# Side-chain changes in an antibody Fv against a Lactobacillus N-acetyltransferase

The target is an N-acetyltransferase from Lactobacillus: MYNPQDPHQFFETYDNNDVLVCRWTMDQIDRKDGTVWVMNHFFFVPTEDSKKSMPRLLDDEMDTVLDIAKESGYPIWPLDPLIIDYFEKHPEFHQIWYHRPFKR

The starting Fv, numbered sequentially along each chain: VH: QVQLVQSGAEVKKPGASVKVSCKGSGYTFTDYTMHWVRQAPGQRLEWIGEIIPSIGLAYYNQKFKGRVTLTVDISASTAYMELSSLRSEDTAVYYCARSNEPRSPLGGLAVWGQGTLVTVSS VL: DVVMTQSPLSLPVTPGEPASISCRSSQSLELLYGSIWLNWYLQKPGQSPQLLIYGASNRASGVPDRFSGSGSGTDFTLKISRVEAEDVGVYYCMQNLVPPNTFGQGTKVEIK

The predicted pose of the binder on its target:
């Protein structure tokens, strides 16, 4: 559950059999140009069932990320490869991407 | 232009520590990750760890857990790698290397220091 | 740790001819939306490594177009369309998806 008073957020998602599906973190860091959320730990449990549902599950988790960024007013600094992979392909996340590198 | 310059070669006895410096120039130091990689004679490259200077967060290869410390001095645009409890098998050339993309691990390691030979002998 | 396996480990070449180096990873380096976390380096004799290819197929700045990378999943290839004398050295693949970052054994390319 998101707690706006806690600069260190930790999330876990379980399936209907109480088996862990994913866990991830967001941590506030103060930069010269403002506070940002760092995401450097995203763990997705790869099973046959979770692989089939992964795109939908990932969409749901990223909707939570987007909501937190909008509610807090802080952008996201993605350092985890899976988060970077997702943000690159989903343009609605570019606006919350902390100083998104011009590519490439 | 973009350049990483490392400290000079070191000769150490087993059990000692070594601290290698890596000074960056020609770019914004806090926008890139800094990595350390070593190469023992005739061996493959081996990743030691990385540090994100802007937040001071370091990640280590567990092979070196407890013996390596990565730090930065932002005001001097300098990264440091300290390796303790040295053994003969730690004899290697140690490189610093900067990430390719600003604020992202994408793109591999684009800029490399010249390397620092650390020799550990009894 | 992700194991990176290169072949061949030694590659004698004749200048002007093509060369091909294989790299295989013990797990996929390609993520759901297509990013690939495989890179190639050249270490010339007595020099630091230099980045050639990142993301499996993107040439780094200043790298001649005779170098190309390809592959997906667990199988990757570096090709040199026409080897030149300056291309001698040891070629390494590296994955940067799963810490610790790991390198292949290296492929020594030399003129025969």
């Amino acid at each position: 559950m998101y707690n706006p008073q806690d600069p260190h957020q930790f999330f876990e998602t379980y399936d209907n059999n109480d088996v862990l599906v994913c866990r991830w973190t967001m941590d506030q860091i103060d930069r010269k140009d403002g506070t940002v959320w760092v995401m450097n730990h995203f763990f997705f449990v790869p099973t046959e069932d979770s692989k089939k549902s992964m795109p939908r599950l990932l969409d749901d988790e990223m909707d939570t990320v987007l909501d937190i960024a909008k509610e807090s007013g802080y952008p996201i600094w993605p350092l985890d490869p899976l988060i970077i992979d997702y943000f690159e392909k989903h343009p609605e996340f570019h606006q919350i991407w902390y100083h998104r590198p011009f590519k490439r | 232009q973009v350049q990483l310059v490392q400290s000079g070669a070191e000769v150490k006895k087993p059990g000692a520590s070594v601290k290698v410096s890596c000074k960056g120039s020609g770019y914004t130091f806090t926008d890139y990750t800094m990595h350390w990689v070593r190469q023992a004679p005739g061996q493959r490259l081996e990743w030691i760890g990385e540090i994100i200077p802007s937040i001071g967060l370091a990640y280590y290869n567990q092979k070196f857990k407890g013996r390596v410390t990565l730090t930065v001095d932002i005001s001097a645009s300098t990264a440091y790698m300290e390796l303790s409890s040295l053994r003969s098998e730690d004899t290697a050339v140690y490189y610093c290397a900067r990430s390719n993309e600003p604020r992202s691990p994408l793109g591999g390691l684009a800029v490399w220091g010249q390397g620092t030979l650390v020799t550990v002998s009894s | 740790d992700v194991v990176m396996t290169q072949s061949p480990l030694s590659l004698p070449v004749t200048p002007g001819e093509p060369a091909s180096i294989s790299c295989r990873s013990s797990q996929s380096l390609e993520l759901l939306y297509g990013s690939i976390w495989l890179n190639w380096y050249l270490q010339k004799p007595g020099q630091s490594p230099q980045l050639l290819i990142y993301g499996a197929s993107n040439r780094a700045s200043g790298v001649p177009d005779r170098f190309s990378g390809s592959g997906s999943g667990t199988d990757f290839t570096l090709k040199i369309s026409r080897v030149e004398a300056e291309d001698v050295g040891v070629y390494y693949c590296m994955q940067n998806l799963v810490p610790p970052n790991t390198f292949g054994q290296g492929t020594k390319v030399e003129i025969k």

Nothing here is measured at the bench; both the structures and the outcomes come from a computational model.

## CDR-L1 around target Pro81

The first design makes the light-chain change L31N, which is predicted to weaken binding greatly. In the starting Fv, our first baseline, Leu31 of CDR-L1 rests against target Pro81, Leu82 and Asp85. With asparagine, the model cannot place the antibody reliably. The two side chains are similar in size, so a polar amide is probably a poor match for the hydrocarbon surface of proline and leucine.

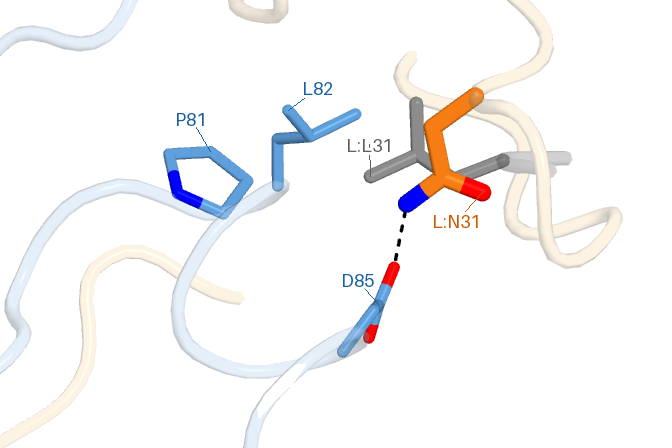
Light-chain L31N, with the old side chain in gray, the new one in orange, and target Pro81, Leu82 and Asp85 in blue. Here and below, any dashes link polar atoms that lie close in one sampled model; the text counts only contacts that most of the models share.

With light-chain L31P, the Fv is far less likely to bind, by the model. No dependable pose emerges. Proline is nonpolar, but it lacks leucine's reach toward target Pro81 and restricts the loop's backbone, and either could account for the loss.

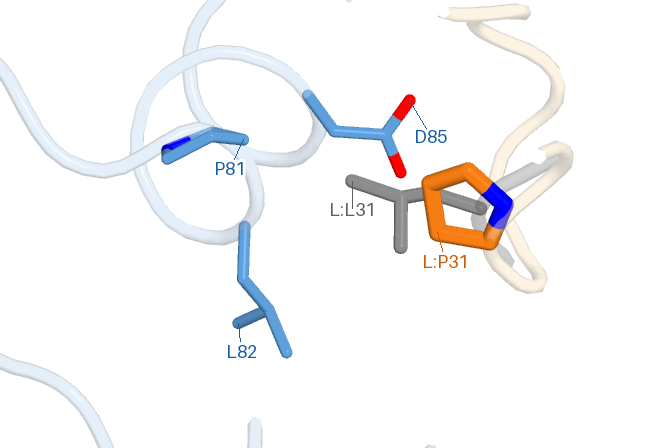
Light-chain L31P, laid onto the baseline pose beside target Pro81, Leu82 and Asp85.

Light-chain W37F is expected to reduce affinity sharply. Trp37, also in CDR-L1, lies against target Pro81 and Ile84, whereas the phenylalanine design has no convincing binding mode. A single ring plausibly covers too little of this hydrophobic patch. The starting Fv remains the baseline.

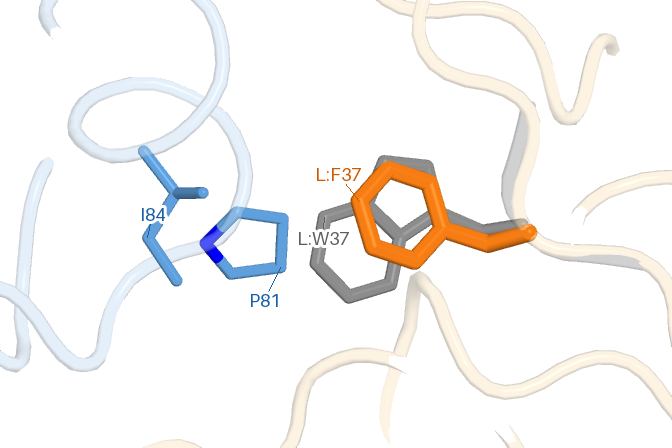
Light-chain W37F, superimposed on the baseline pose with target Pro81 and Ile84.

## CDR-H3 near target Ile84

The heavy-chain change L106K is predicted to strengthen binding. Leu106 in CDR-H3 makes a nonpolar contact with target Ile84, and lysine trades that for a salt bridge to target Glu88, a helical turn further along. A long, positively charged side chain seems to make better use of the position, perhaps because heavy-chain Pro105 and light-chain Trp37 already cover Ile84. This design becomes the baseline.

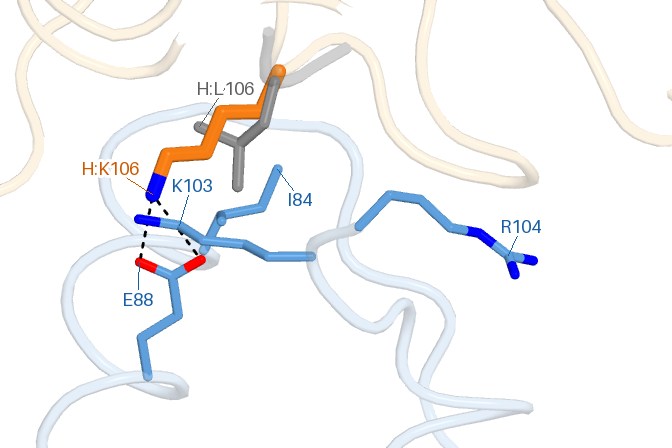
Heavy-chain L106K with target Ile84, Glu88, Lys103 and Arg104.

## CDR-L1 along the target's Asp85 helix

On the new baseline, light-chain Y33F is predicted to be strongly deleterious. Tyr33 nestles against target Asp85, Tyr86, Lys89 and His90, and its backbone hydrogen-bonds to Asp85. Phenylalanine keeps all of this and also touches target Leu58, so the contacts do not explain the result. The hydroxyl is the only chemical difference, which suggests that it matters even without an evident partner.

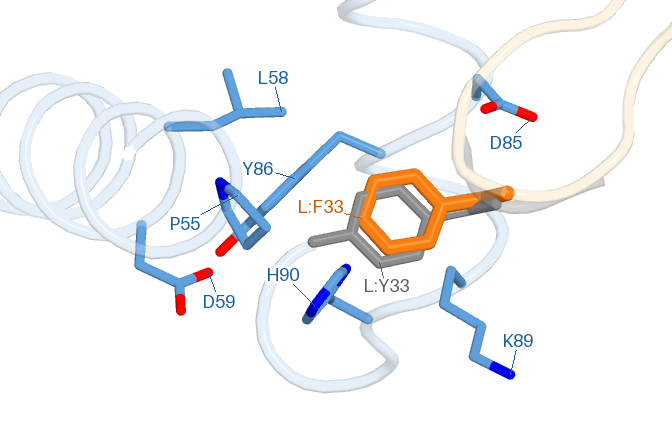
Light-chain Y33F among target Leu58, Asp85, Tyr86, Lys89 and His90.

Light-chain W37Y makes binding much less likely, by the model. Where tryptophan covers target Pro81 and Ile84, tyrosine yields no trustworthy complex. As with phenylalanine, aromatic character alone appears insufficient, and a hydroxyl does not seem to replace the breadth of the indole.

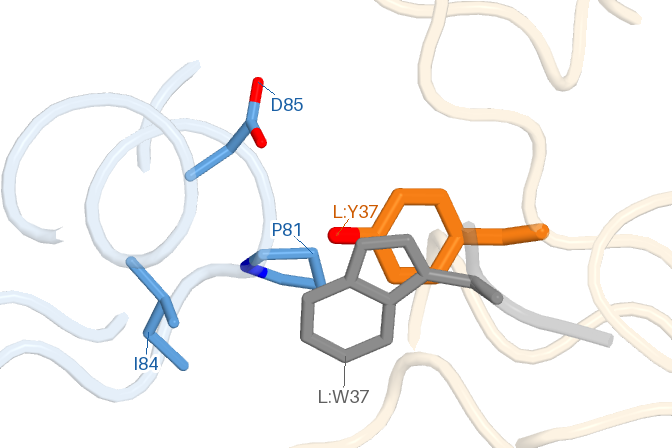
Light-chain W37Y beside target Pro81, Ile84 and Asp85.

The next design carries light-chain L32G, and a large drop in affinity is expected. In the baseline, Leu32 touches target Pro55 with its side chain and hydrogen-bonds to target Asp85 through its backbone. The glycine design cannot be positioned with confidence. Glycine could in principle make the same backbone bond, but it has nothing to offer Pro55 and may leave the loop too flexible.

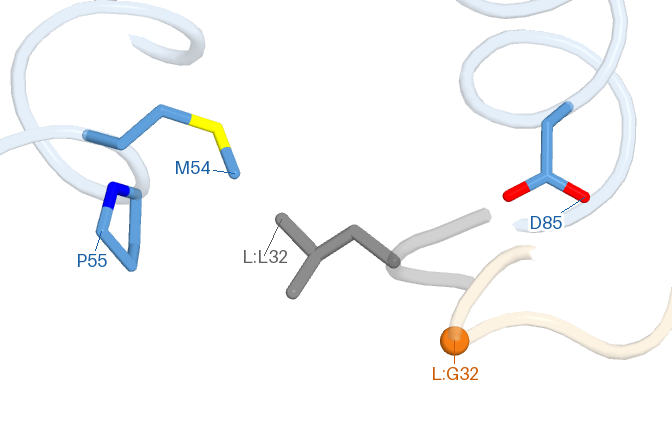
Light-chain L32G with target Met54, Pro55 and Asp85.

Light-chain S35T is predicted to weaken binding severely. Ser35 sits against target Asp85 and hydrogen-bonds to it through both backbone and side chain. Threonine retains a hydroxyl, yet its pose is uncertain. Its extra methyl group may crowd the site or turn the hydroxyl away from the carboxylate.

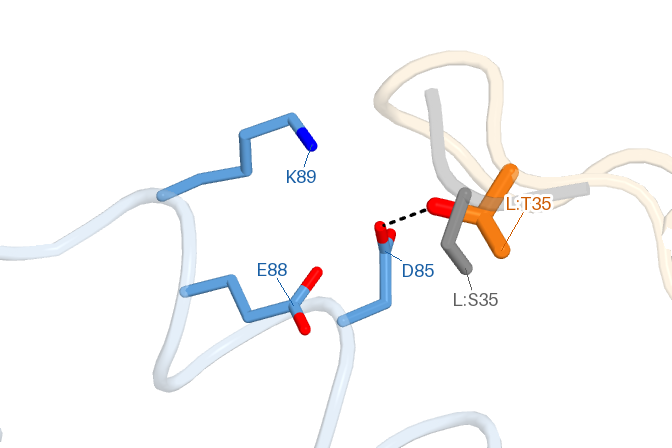
Light-chain S35T next to target Asp85, Glu88 and Lys89.

For light-chain Y33S, the predicted effect is highly deleterious. Serine removes the ring that lies against target Asp85, Tyr86, Lys89 and His90, and the model settles on no clear arrangement. Read alongside Y33F, this suggests that neither a ring nor a hydroxyl is enough by itself.

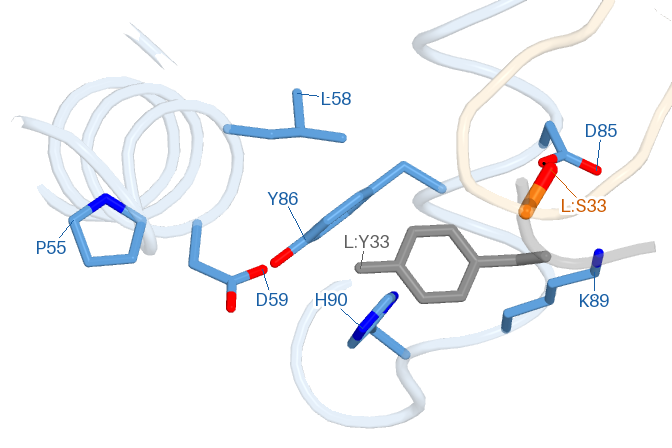
Light-chain Y33S with nearby target residues, including Asp85, Tyr86, Lys89 and His90.

Light-chain W37F comes up again, now alongside heavy-chain Lys106, and is expected to reduce affinity steeply. Once more, no reliable pose shows how phenylalanine would meet target Pro81 and Ile84. The lysine in CDR-H3 apparently cannot compensate for the smaller ring.

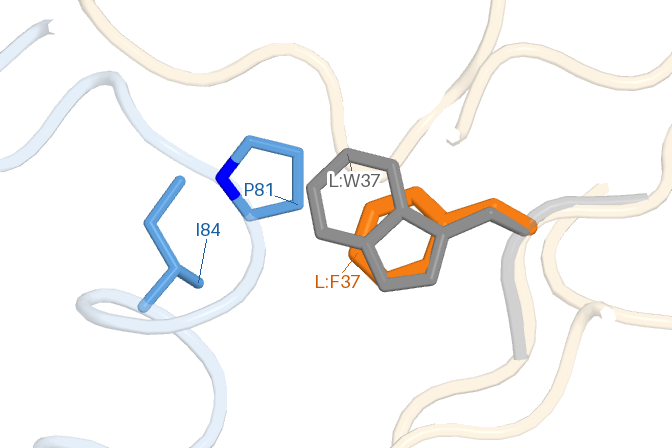
Light-chain W37F, laid onto the current baseline's pose near target Pro81 and Ile84.

A design with light-chain Y33H is far less likely to bind, by the model. Histidine offers both a ring and polar atoms, but the resulting complex is too uncertain to interpret. Its shorter side chain may fail to fill the space tyrosine occupies beside target Tyr86, Lys89 and His90. The baseline still carries only heavy-chain L106K.

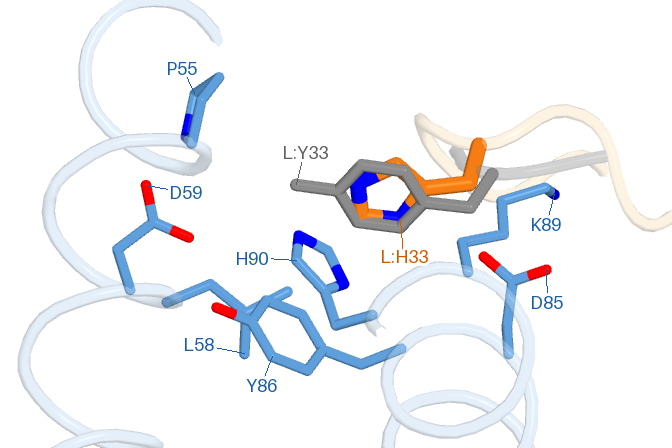
Light-chain Y33H in the region of target Pro55, Asp85, Tyr86, Lys89 and His90.

## The target surface from Leu79 to Asp85

Heavy-chain P105M is predicted to weaken binding by a wide margin. In the baseline, Pro105 of CDR-H3 fits against target Leu79 and Ile84; with methionine, the model finds no convincing fit. Both residues are nonpolar, so proline's contribution probably lies in its compact shape or in the way it constrains the loop.

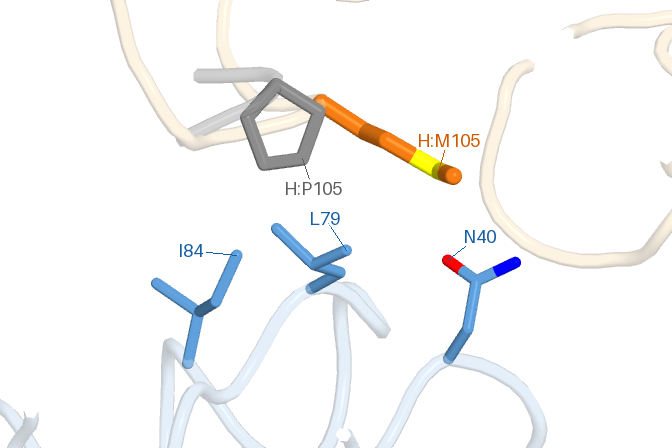
Heavy-chain P105M with target Asn40, Leu79 and Ile84.

With light-chain L31T, affinity is expected to fall greatly. Leu31 contacts target Pro81 and Asp85 in this baseline, while threonine leaves the binding mode unresolved. Asparagine, proline and threonine all lack leucine's projecting hydrocarbon tip, which is a plausible common reason for their results. Neither this change nor P105M is kept.

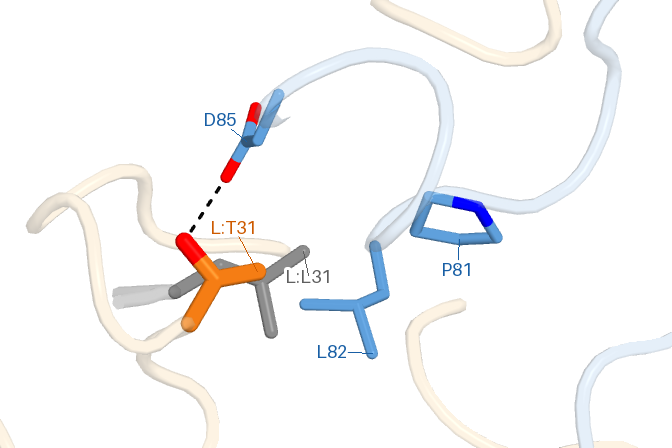
Light-chain L31T beside target Pro81, Leu82 and Asp85.

## CDR-H3 at target Trp77

Heavy-chain R103Y is expected to enhance affinity. Arg103 lies against target Trp77, Tyr98 and His99, with a hydrogen bond from its backbone to Trp77 and another from its side chain to the backbone of His99. Tyrosine keeps the same neighbors and the bond to Trp77 but gives up the bond to His99. No added contact explains the gain, though a fairly rigid aromatic side chain may suit this cluster of rings better than a flexible, charged one. R103Y joins L106K in the baseline.

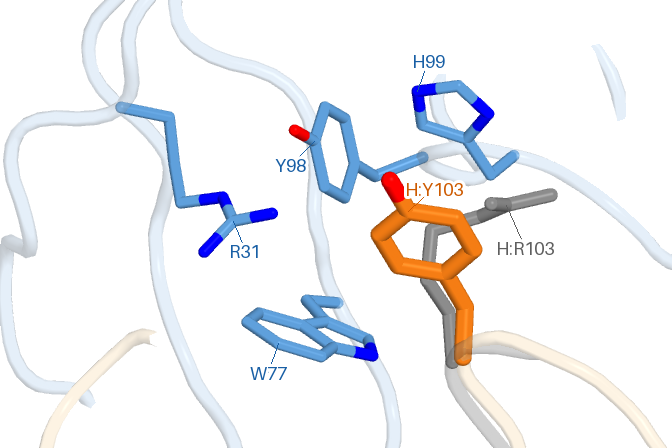
Heavy-chain R103Y among target Arg31, Trp77, Tyr98 and His99.

## CDR-L1 beside target Tyr86 and His90

The light-chain change Y33I is predicted to be strongly deleterious. Isoleucine still touches target Asp85 and Lys89, but loses tyrosine's contacts with Tyr86 and His90 and its backbone hydrogen bond to Asp85. Neighboring light-chain Leu32 also loses its contact with target Pro55 and its own backbone bond to Asp85.

The effect reaches the other chain. Heavy-chain Ile52 moves from target Trp77 to Asn40, while target Arg31 gains a hydrogen bond with the backbone of heavy-chain Thr30 and a salt bridge with heavy-chain Asp31. One reading is that the shorter, branched side chain unseats CDR-L1 and shifts the Fv, at a cost the new polar contacts do not repay. The baseline stands.

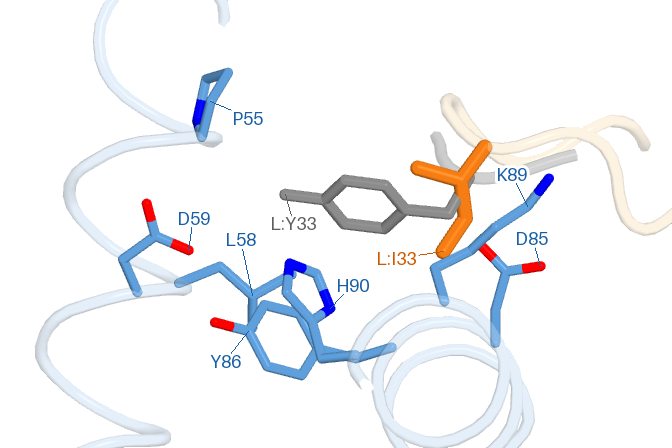
Light-chain Y33I with target Pro55, Asp85, Tyr86, Lys89 and His90.

## The whole interface

The best design carries heavy-chain R103Y and L106K with the starting light chain. It is predicted to bind far better than the starting Fv, although confidence in its modelled interface is only moderate.

Its sequence: VH: QVQLVQSGAEVKKPGASVKVSCKGSGYTFTDYTMHWVRQAPGQRLEWIGEIIPSIGLAYYNQKFKGRVTLTVDISASTAYMELSSLRSEDTAVYYCARSNEPYSPKGGLAVWGQGTLVTVSS VL: DVVMTQSPLSLPVTPGEPASISCRSSQSLELLYGSIWLNWYLQKPGQSPQLLIYGASNRASGVPDRFSGSGSGTDFTLKISRVEAEDVGVYYCMQNLVPPNTFGQGTKVEIK

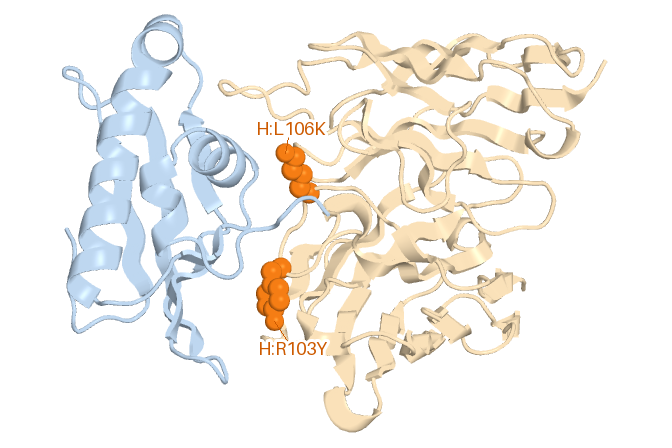
The final complex, with the target in pale blue, the Fv in pale orange, and heavy-chain Tyr103 and Lys106 as orange spheres.

The predictions favor a binder that wraps CDR-L1 around target Asp85, with backbone hydrogen bonds from light-chain Leu32, Tyr33, Gly34 and Ser35 and a side-chain bond from the small Ser35. They favor the complete tyrosine at light-chain position 33, against target Tyr86, Lys89 and His90. The nonpolar surface nearby appears to need substantial hydrophobic side chains: light-chain Leu31 on target Pro81, Leu32 on Pro55, and Trp37 across Pro81 and Ile84.

In CDR-H3, the model prefers aromatic heavy-chain Tyr103 beside target Trp77, Tyr98 and His99, compact Pro105 against Leu79 and Ile84, and positively charged Lys106 within reach of Glu88. Heavy-chain Ile52, Ile55 and Tyr59 and light-chain Leu97 also touch the target, but no design tests their preferences.

The predictions argue against smaller or more polar residues in place of the CDR-L1 leucines, smaller rings at light-chain position 37, and a flexible methionine in place of heavy-chain Pro105. Even changes that look conservative, such as light-chain Y33F and S35T, carry a large predicted cost around target Asp85.